A tyrosine in a loop, able both to pack and to form hydrogen bonds, stands out among the largely aliphatic residues of the binding site on this target, an AMP-dependent synthetase/ligase domain-containing protein from Lachnospiraceae. All structures and binding effects described here were predicted by computation, and none was measured.

Target sequence: MVRKKIGVVMETIQEKIEKSFKENSPRIAIKKGEKNTTYSELYNEVKILSFNISNVWPEQRKYLLVWCDEIENTIKALLACLLSNNIAIPISKDYTEERIQHLQETYTIDGILVDRDKKMVLKILDF

Starting 65-residue minibinder: MSDGDDSVPLLRGYAAILAAVGLDDLARILREEARRRERENPAARRRRSPIVRAFRRDFAWFLSR

Predicted starting complex, target first:
């Protein structure tokens, strides 16, 4: 997303997000239990996911459910959707497949992002 | 016509999730963007897809963790 005004070039939200990652790069971004994830590690995974999302949905502006067990993966998916110009709809990990199917039948949902086995692997499922 | 019809409430929800895990600088960026879009396109407040409305309660769940 690019914002423009007459005679002024403004940073996009994506540019501001990337700048924040670079400025904080060596610091711990997320602490969960005994696991620490740095801004650099988080950014690397967000960029890879953003690239993968763009390959699946090059049209952009897709509504993507985010259904993750781990909050860190939810964060990655939210940020990756923002960087790829898509719309993340995070849902509770306690949703059932039946409830997700109901959402899919009731609303325009273009895809879903999930994690597996509590590891930091996010899969893109095309509806 | 717009930066995304549902973007203002979604950005605020994302910001709340980011702040809850301590990503304060990112949360601030998203809140400022939501405020900017609200000022530049007041129609963005009124336009809500049904899924965004149905989903807003799940943001509160993330914050309770």
């Amino acid at each position: 997303m690019v914002r423009k005004k007459i005679g002024v070039v403004m940073e996009t939200i994506q540019e501001k997000i990337e700048k924040s990652f670079k400025e904080n790069s060596p610091r711990i971004a997320i602490k969960k239990g005994e696991k620490n994830t740095t801004y650099s590690e988080l950014y690397n995974e967000v960029k890879i996911l953003s690239f993968n999302i763009s390959n699946v949905w090059p049209e952009q502006r897709k509504y993507l459910l985010v259904w993750c067990d781990e909050i860190e993966n939810t964060i990655k998916a939210l940020l990756a959707c923002l960087l790829s110009n898509n719309i993340a709809i995070p849902i509770s990990k306690d949703y059932t497949e039946e409830r997700i199917q109901h959402l899919q039948e009731t609303y325009t949902i273009d895809g879903i992002l999930v994690d597996r086995d509590k590891k930091m692997v996010l899969k893109i499922l095309d509806f | 016509m717009s930066d995304g019809d549902d973007s203002v409430p979604l950005l605020r929800g994302y910001a709340a999730i980011l702040a809850a895990v301590g990503l304060d600088d990112l949360a601030r960026i998203l809140r400022e963007e939501a405020r900017r879009r609200e000022r530049e396109n007041p129609a963005a407040r009124r336009r809500r897809s049904p899924i965004v409305r149905a989903f807003r309660r799940d943001f509160a769940w993330f914050l309770s963790r």

Each mutant was compared with the baseline, the best design up to that point. Swaps always refer to the binder, and because they came in threes, no outcome can be assigned to one alone.

R36K+E40P+W61R replaced an arginine beside target R3, a glutamate salt-bridged to target K5 and a tryptophan on target S92. The mutant ranked about level with the start and was not kept. The latter two contacts vanished, while the lysine still faced like charges, target R3 and K16. The lost contacts probably contributed little.

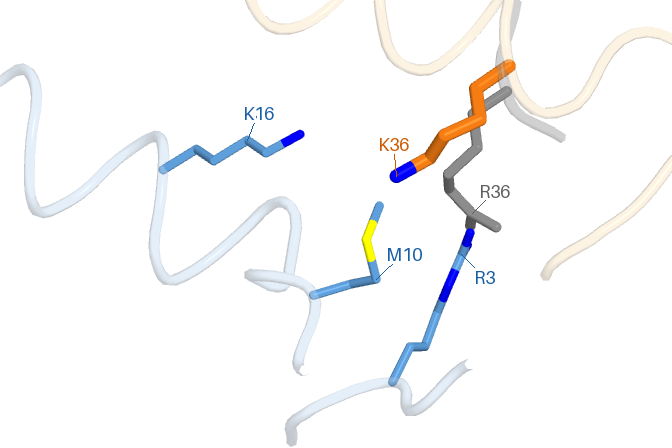
R36K beside target R3, M10 and K16, with the old side chain gray, the new one orange and target residues blue. The close-ups each come from a single predicted structure, whose polar contacts are dashed; only those that persist from model to model count as bonds in the text.

E33T+S49V+R65M changed a glutamate touching target R3 and I13, and two residues without lasting contacts. Predicted binding was essentially unchanged, and the baseline stood. Threonine kept target I13 but lost the salt bridge to R3, perhaps offset by valine packing against target Y63.

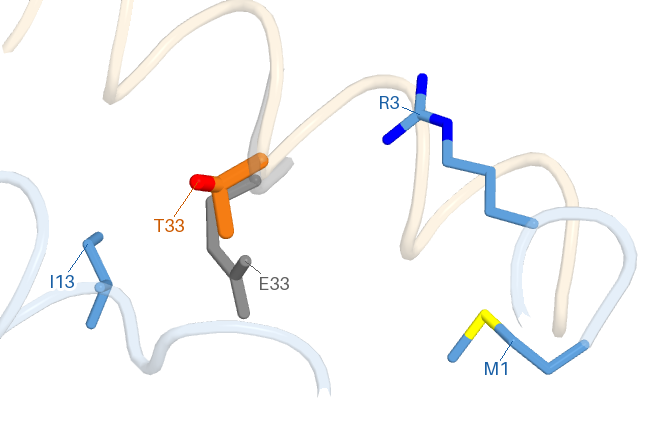
E33T with target M1, R3 and I13.

L23E+R37M+D58S altered a leucine against target A29, I30 and Y39, an arginine grazing target I13 and an aspartate hydrogen-bonded to target Y95. It ranked about the same and was set aside. Glutamate bonded to target Y39 and serine to the target S92 backbone, apparently an even trade for the contacts lost.

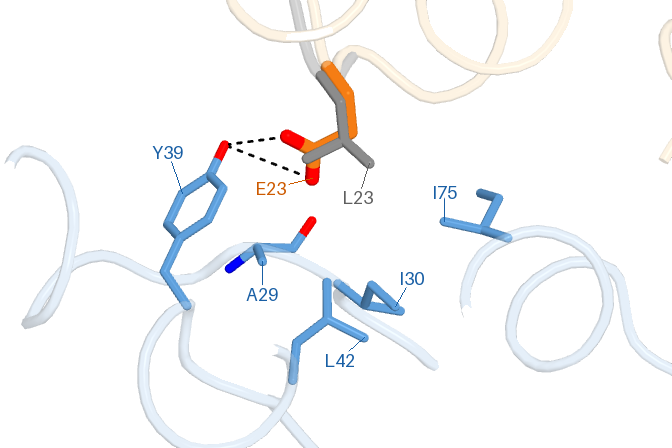
L23E with target A29, I30 and Y39.

L23P+A54L+D58N changed the same leucine and aspartate, plus an alanine that scarcely reached target Y107. The swaps were predicted to stabilize the complex, and this mutant became the baseline. Proline rested on target A29 and Y39, and the new leucine lay across target I89, L103 and Y107. Asparagine hydrogen-bonded to both target Y95 and the S92 backbone. Fuller hydrophobic coverage and these paired bonds plausibly helped.

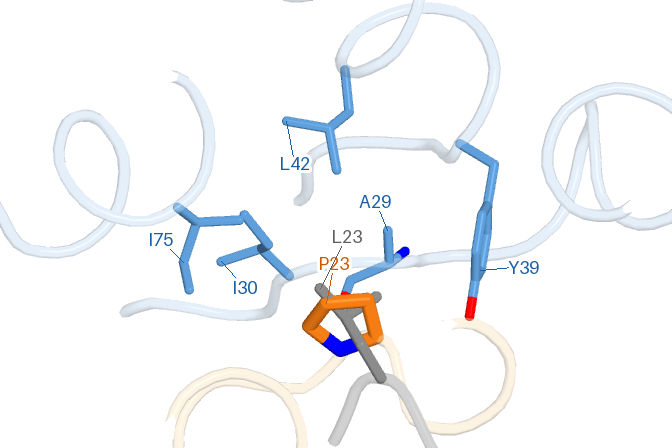
L23P with target A29, Y39 and I75.

Y14K+P23A+F55L replaced a tyrosine on target L78, L82 and A88, the new proline, and a phenylalanine on target P90. The result was a poorer predicted binder. Lysine preserved a hydrogen bond to the target A88 backbone but lost L82, and its charge probably suited this nonpolar patch badly.

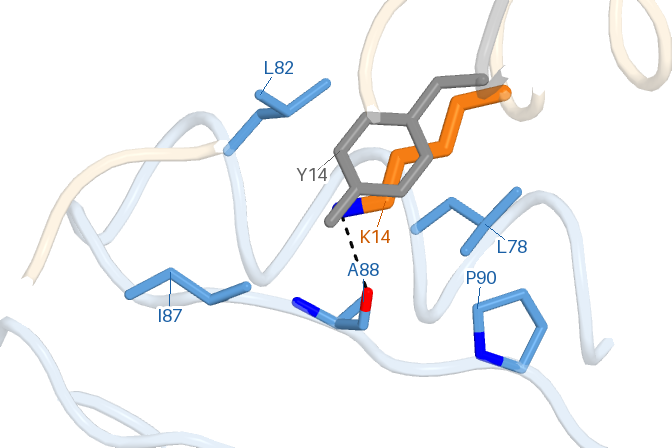
Y14K with target L78, L82 and A88.

I29H+E33M+F62I altered two residues lying along target I13, K16 and I17, and a phenylalanine on target I71, T74, P90 and I91. The mutant ranked worse. It adopted a different pose, with histidine and methionine both at target I71 and isoleucine at target I87, suggesting that the old side chains had helped orient the binder.

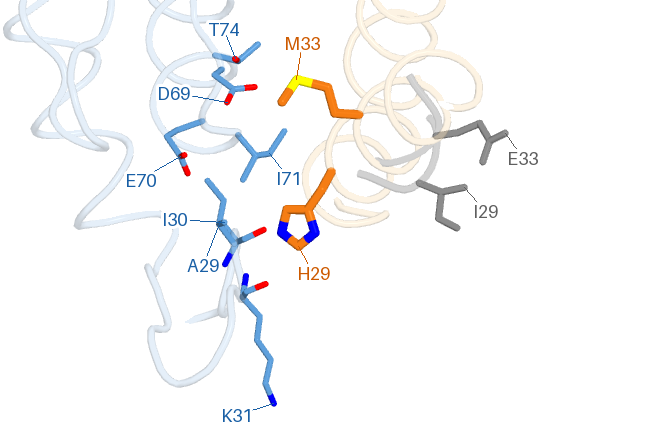
I29H+E33M near target I30, K31 and I71, with the old binder laid onto the new pose.

L26A+P50L+R65Y changed a leucine among target I17, F21, Y39 and L79, a proline on target Y107 and an arginine near target K93. It ranked far worse. The binder could no longer be placed reliably, so new contacts were unknown. Alanine probably left the leucine's hydrophobic pocket unfilled.

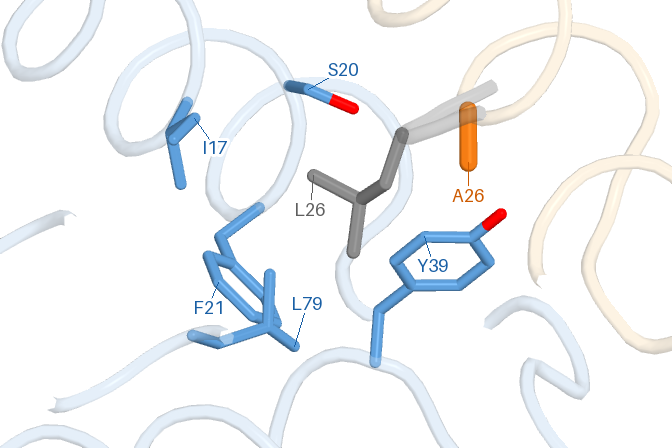
L26A laid onto the earlier design's pose, with target I17, F21, Y39 and L79.

V21N+D25E+W61S replaced a valine on target I30, I71 and I75, an aspartate bonded to target S20, N24 and Y39, and a tryptophan on target S92 and K93. This mutant was expected to be a stronger binder and became the baseline. The longer glutamate formed a salt bridge with target R27 and lay against N24 and Y39. That may have outweighed the reduced packing of asparagine, which kept only target I71, and of serine.

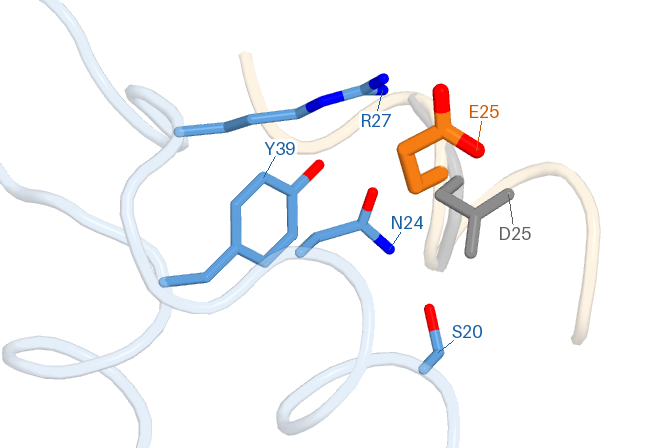
D25E with target S20, N24, R27 and Y39.

D24R+L54A+F55Q changed an aspartate brushing target Y39, the leucine spanning target I89, L103 and Y107, and the phenylalanine on target P90. The swaps were predicted to destabilize the complex. Alanine reached only target Y107, and glutamine's new bond to target Y95 apparently did not repay the lost packing.

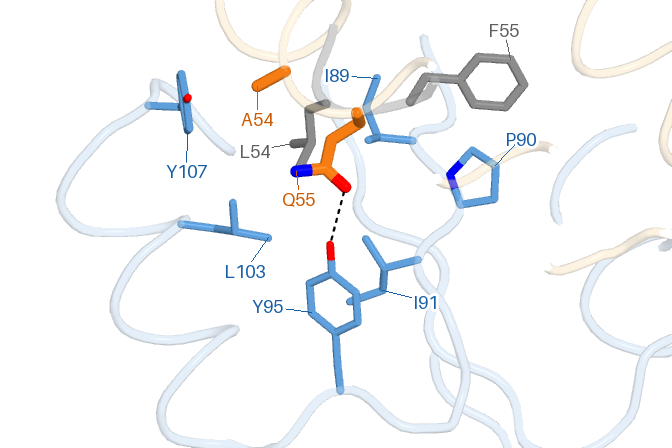
L54A+F55Q with target I89, Y95, L103 and Y107.

R36H+I51L+N58A altered an arginine near target K16, an isoleucine on target Y63, I89 and Y107, and the asparagine bonded to target S92 and Y95. The mutant ranked worse. Although histidine removed a like-charge pairing, leucine lost target Y107 and alanine made neither hydrogen bond, probably the greater costs.

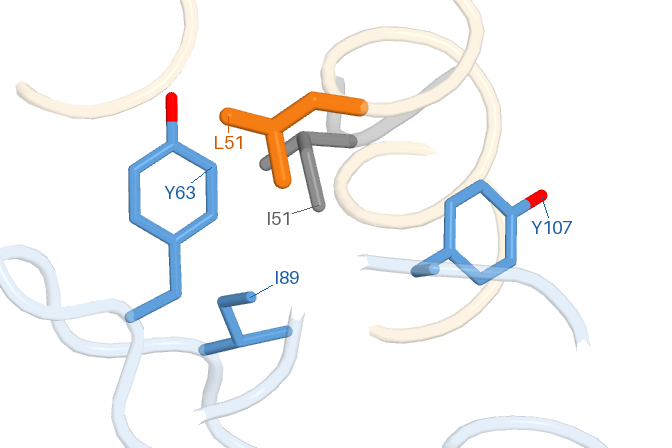
I51L with target Y63, I89 and Y107.

S2L+G22W+L54I replaced a serine whose backbone bonded to target N85, a glycine grazing target A29, and the leucine on target I89, L103 and Y107. A weaker binder was predicted. Isoleucine kept those partners and tryptophan gained target I30 and K31, but bonds to target N85 and Y39 disappeared. The contacts gave no clear explanation.

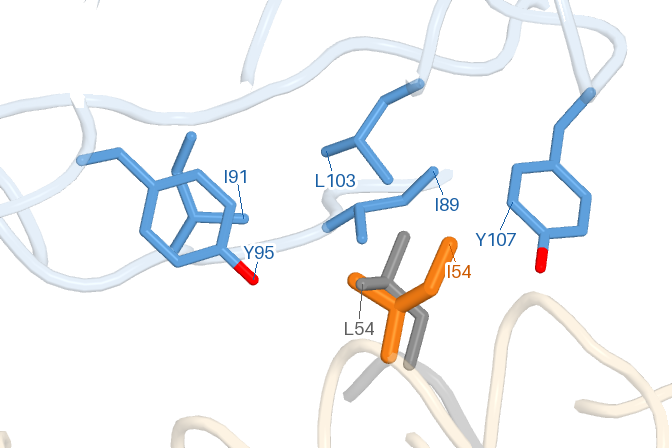
L54I with target I89, L103 and Y107.

Y14W+L54V+N58I changed that same leucine, the tyrosine on target L78, L82 and A88, and the asparagine bonded to target S92 and Y95. It was a poorer predicted binder. Tryptophan traded target L78 for I87, valine reached only target Y107, and isoleucine lost the asparagine's hydrogen bonds. Any of these could have contributed.

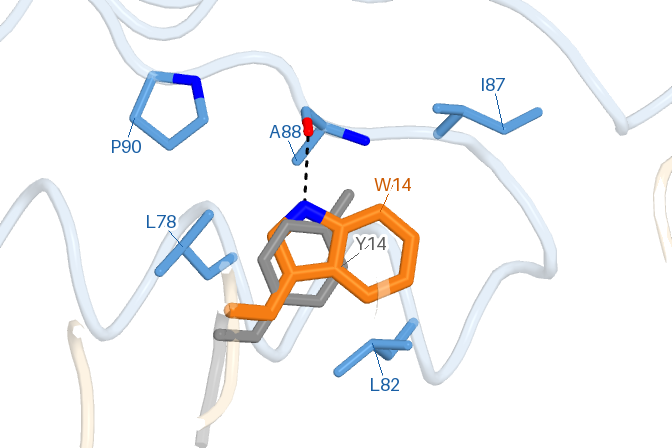
Y14W with target L78, L82, I87 and A88.

E25D+N58D+F62L altered the glutamate paired with target R27, the same asparagine, and the phenylalanine on target T74, P90 and I91. The mutant ranked worse. Binder D25 no longer reached the arginine, and leucine lost target T74. Binder D58 exchanged the target S92 bond for a salt bridge to R99, seemingly insufficient compensation.

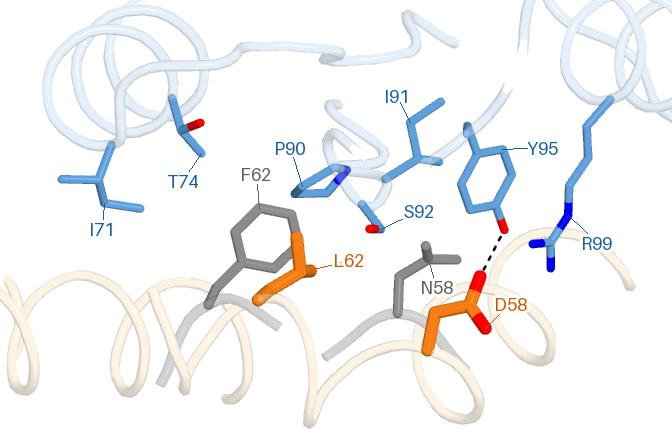
F62L+N58D with target T74, P90, Y95 and R99.

S2I+I51F+L54P replaced the serine at target N85 and two helical residues that shared target I89 and Y107. These swaps were predicted to destabilize the complex. Phenylalanine found no lasting contact, while proline kept only target Y107 and may have strained its helix.

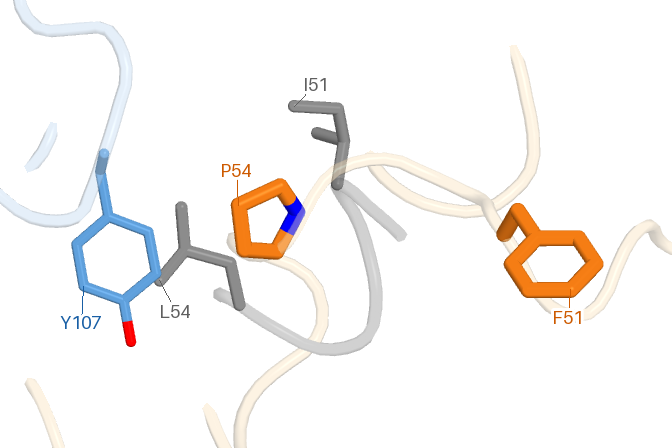
I51F+L54P near target Y107, with the old binder laid onto the new pose.

P23L+I29R+P50L changed a proline on target A29, Y39 and I75, an isoleucine on target K16 and a proline on target Y107. The mutant was expected to be a weaker binder. Both leucines retained the prolines' partners, and arginine paired with target E23 but approached target K19. Repulsion or lost backbone rigidity may have been responsible.

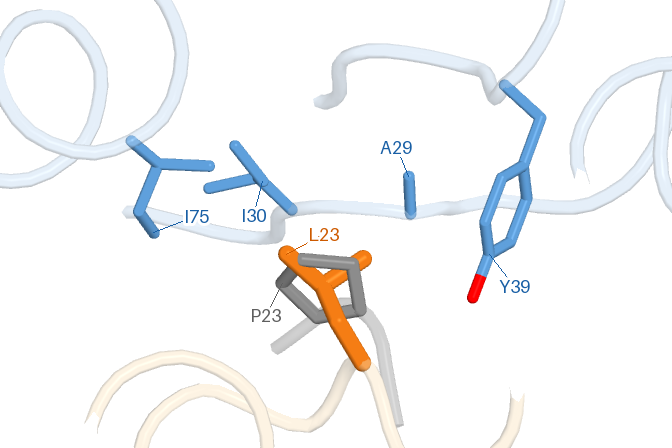
P23L with target A29, Y39 and I75.

L18F+L30F+E33M altered a leucine on target I75, another on target I13, I17 and L82, and a glutamate salt-bridged to target K16. It ranked worse. Both rings gained hydrophobic neighbours, including target L79, but methionine gave up the salt bridge. That loss, or crowding, may have outweighed the added packing.

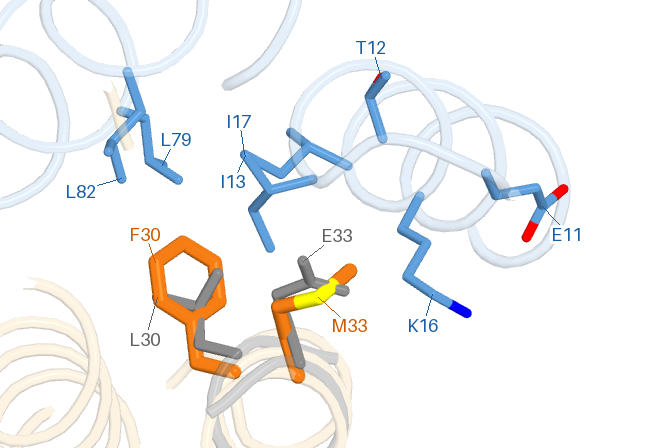
L30F+E33M with target I13, K16, L79 and L82.

L18M+L26T+F55Y replaced the leucine on target I75, the leucine among target I17, F21, Y39 and L79, and the phenylalanine on target P90. The outcome was a poorer predicted binder. Methionine added target L78 and L79, and tyrosine kept target P90, but threonine only skimmed its pocket, the likeliest cause.

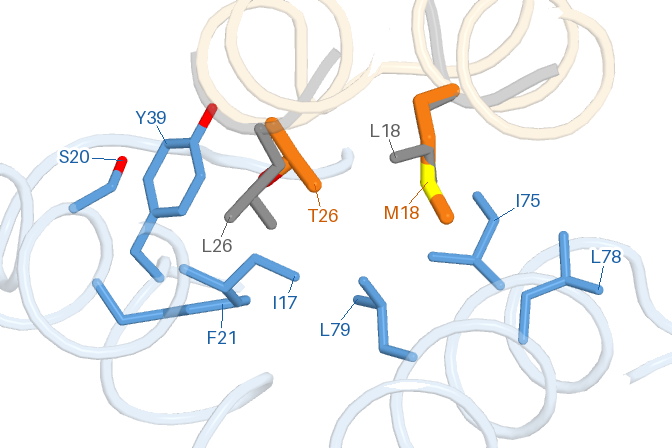
L26T+L18M with target I17, F21, Y39, I75 and L79.

The best design overall combined L23P+A54L+D58N with V21N+D25E+W61S. It ranked better than the start, and its interface was predicted with confidence.

Final sequence: MSDGDDSVPLLRGYAAILAANGPDELARILREEARRRERENPAARRRRSPIVRLFRRNFASFLSR

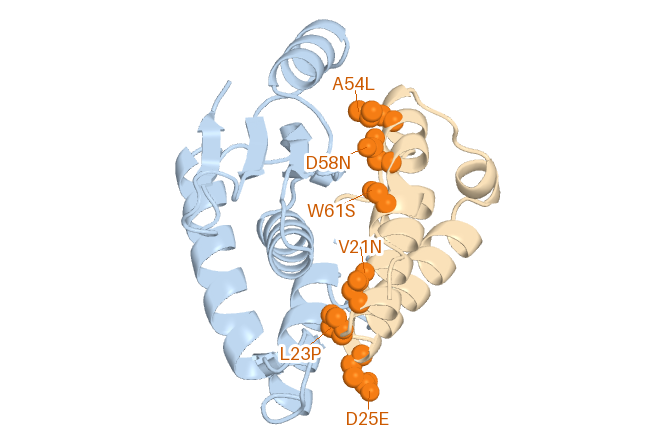
The final complex, with the target pale blue, the binder pale orange and side chains that differ from the start as orange spheres.

The predictions favored a binder that covered this target's hydrophobic patches with closely fitting side chains. Binder L26 occupied the pocket of target I17, F21, Y39 and L79, with binder L30 on target I13, I17 and L82 and binder Y14 on target L78, L82 and A88. Binder I51 and L54 covered the surface around target I89 and Y107, and binder F55 and F62 covered target P90. The preferred polar residues were a glutamate at binder position 25, long enough to reach target R27, another at 33 facing target K16, and an asparagine at 58 bonding to both target Y95 and the S92 backbone.

With the caution that no swap was tested alone, the predictions disfavored small residues at binder position 26, every tested substitute for Y14, L54 or N58, aliphatic replacements for F62, and aromatic bulk at 18, 30 or 51. Extra contacts elsewhere generally did not make up for disturbing these positions.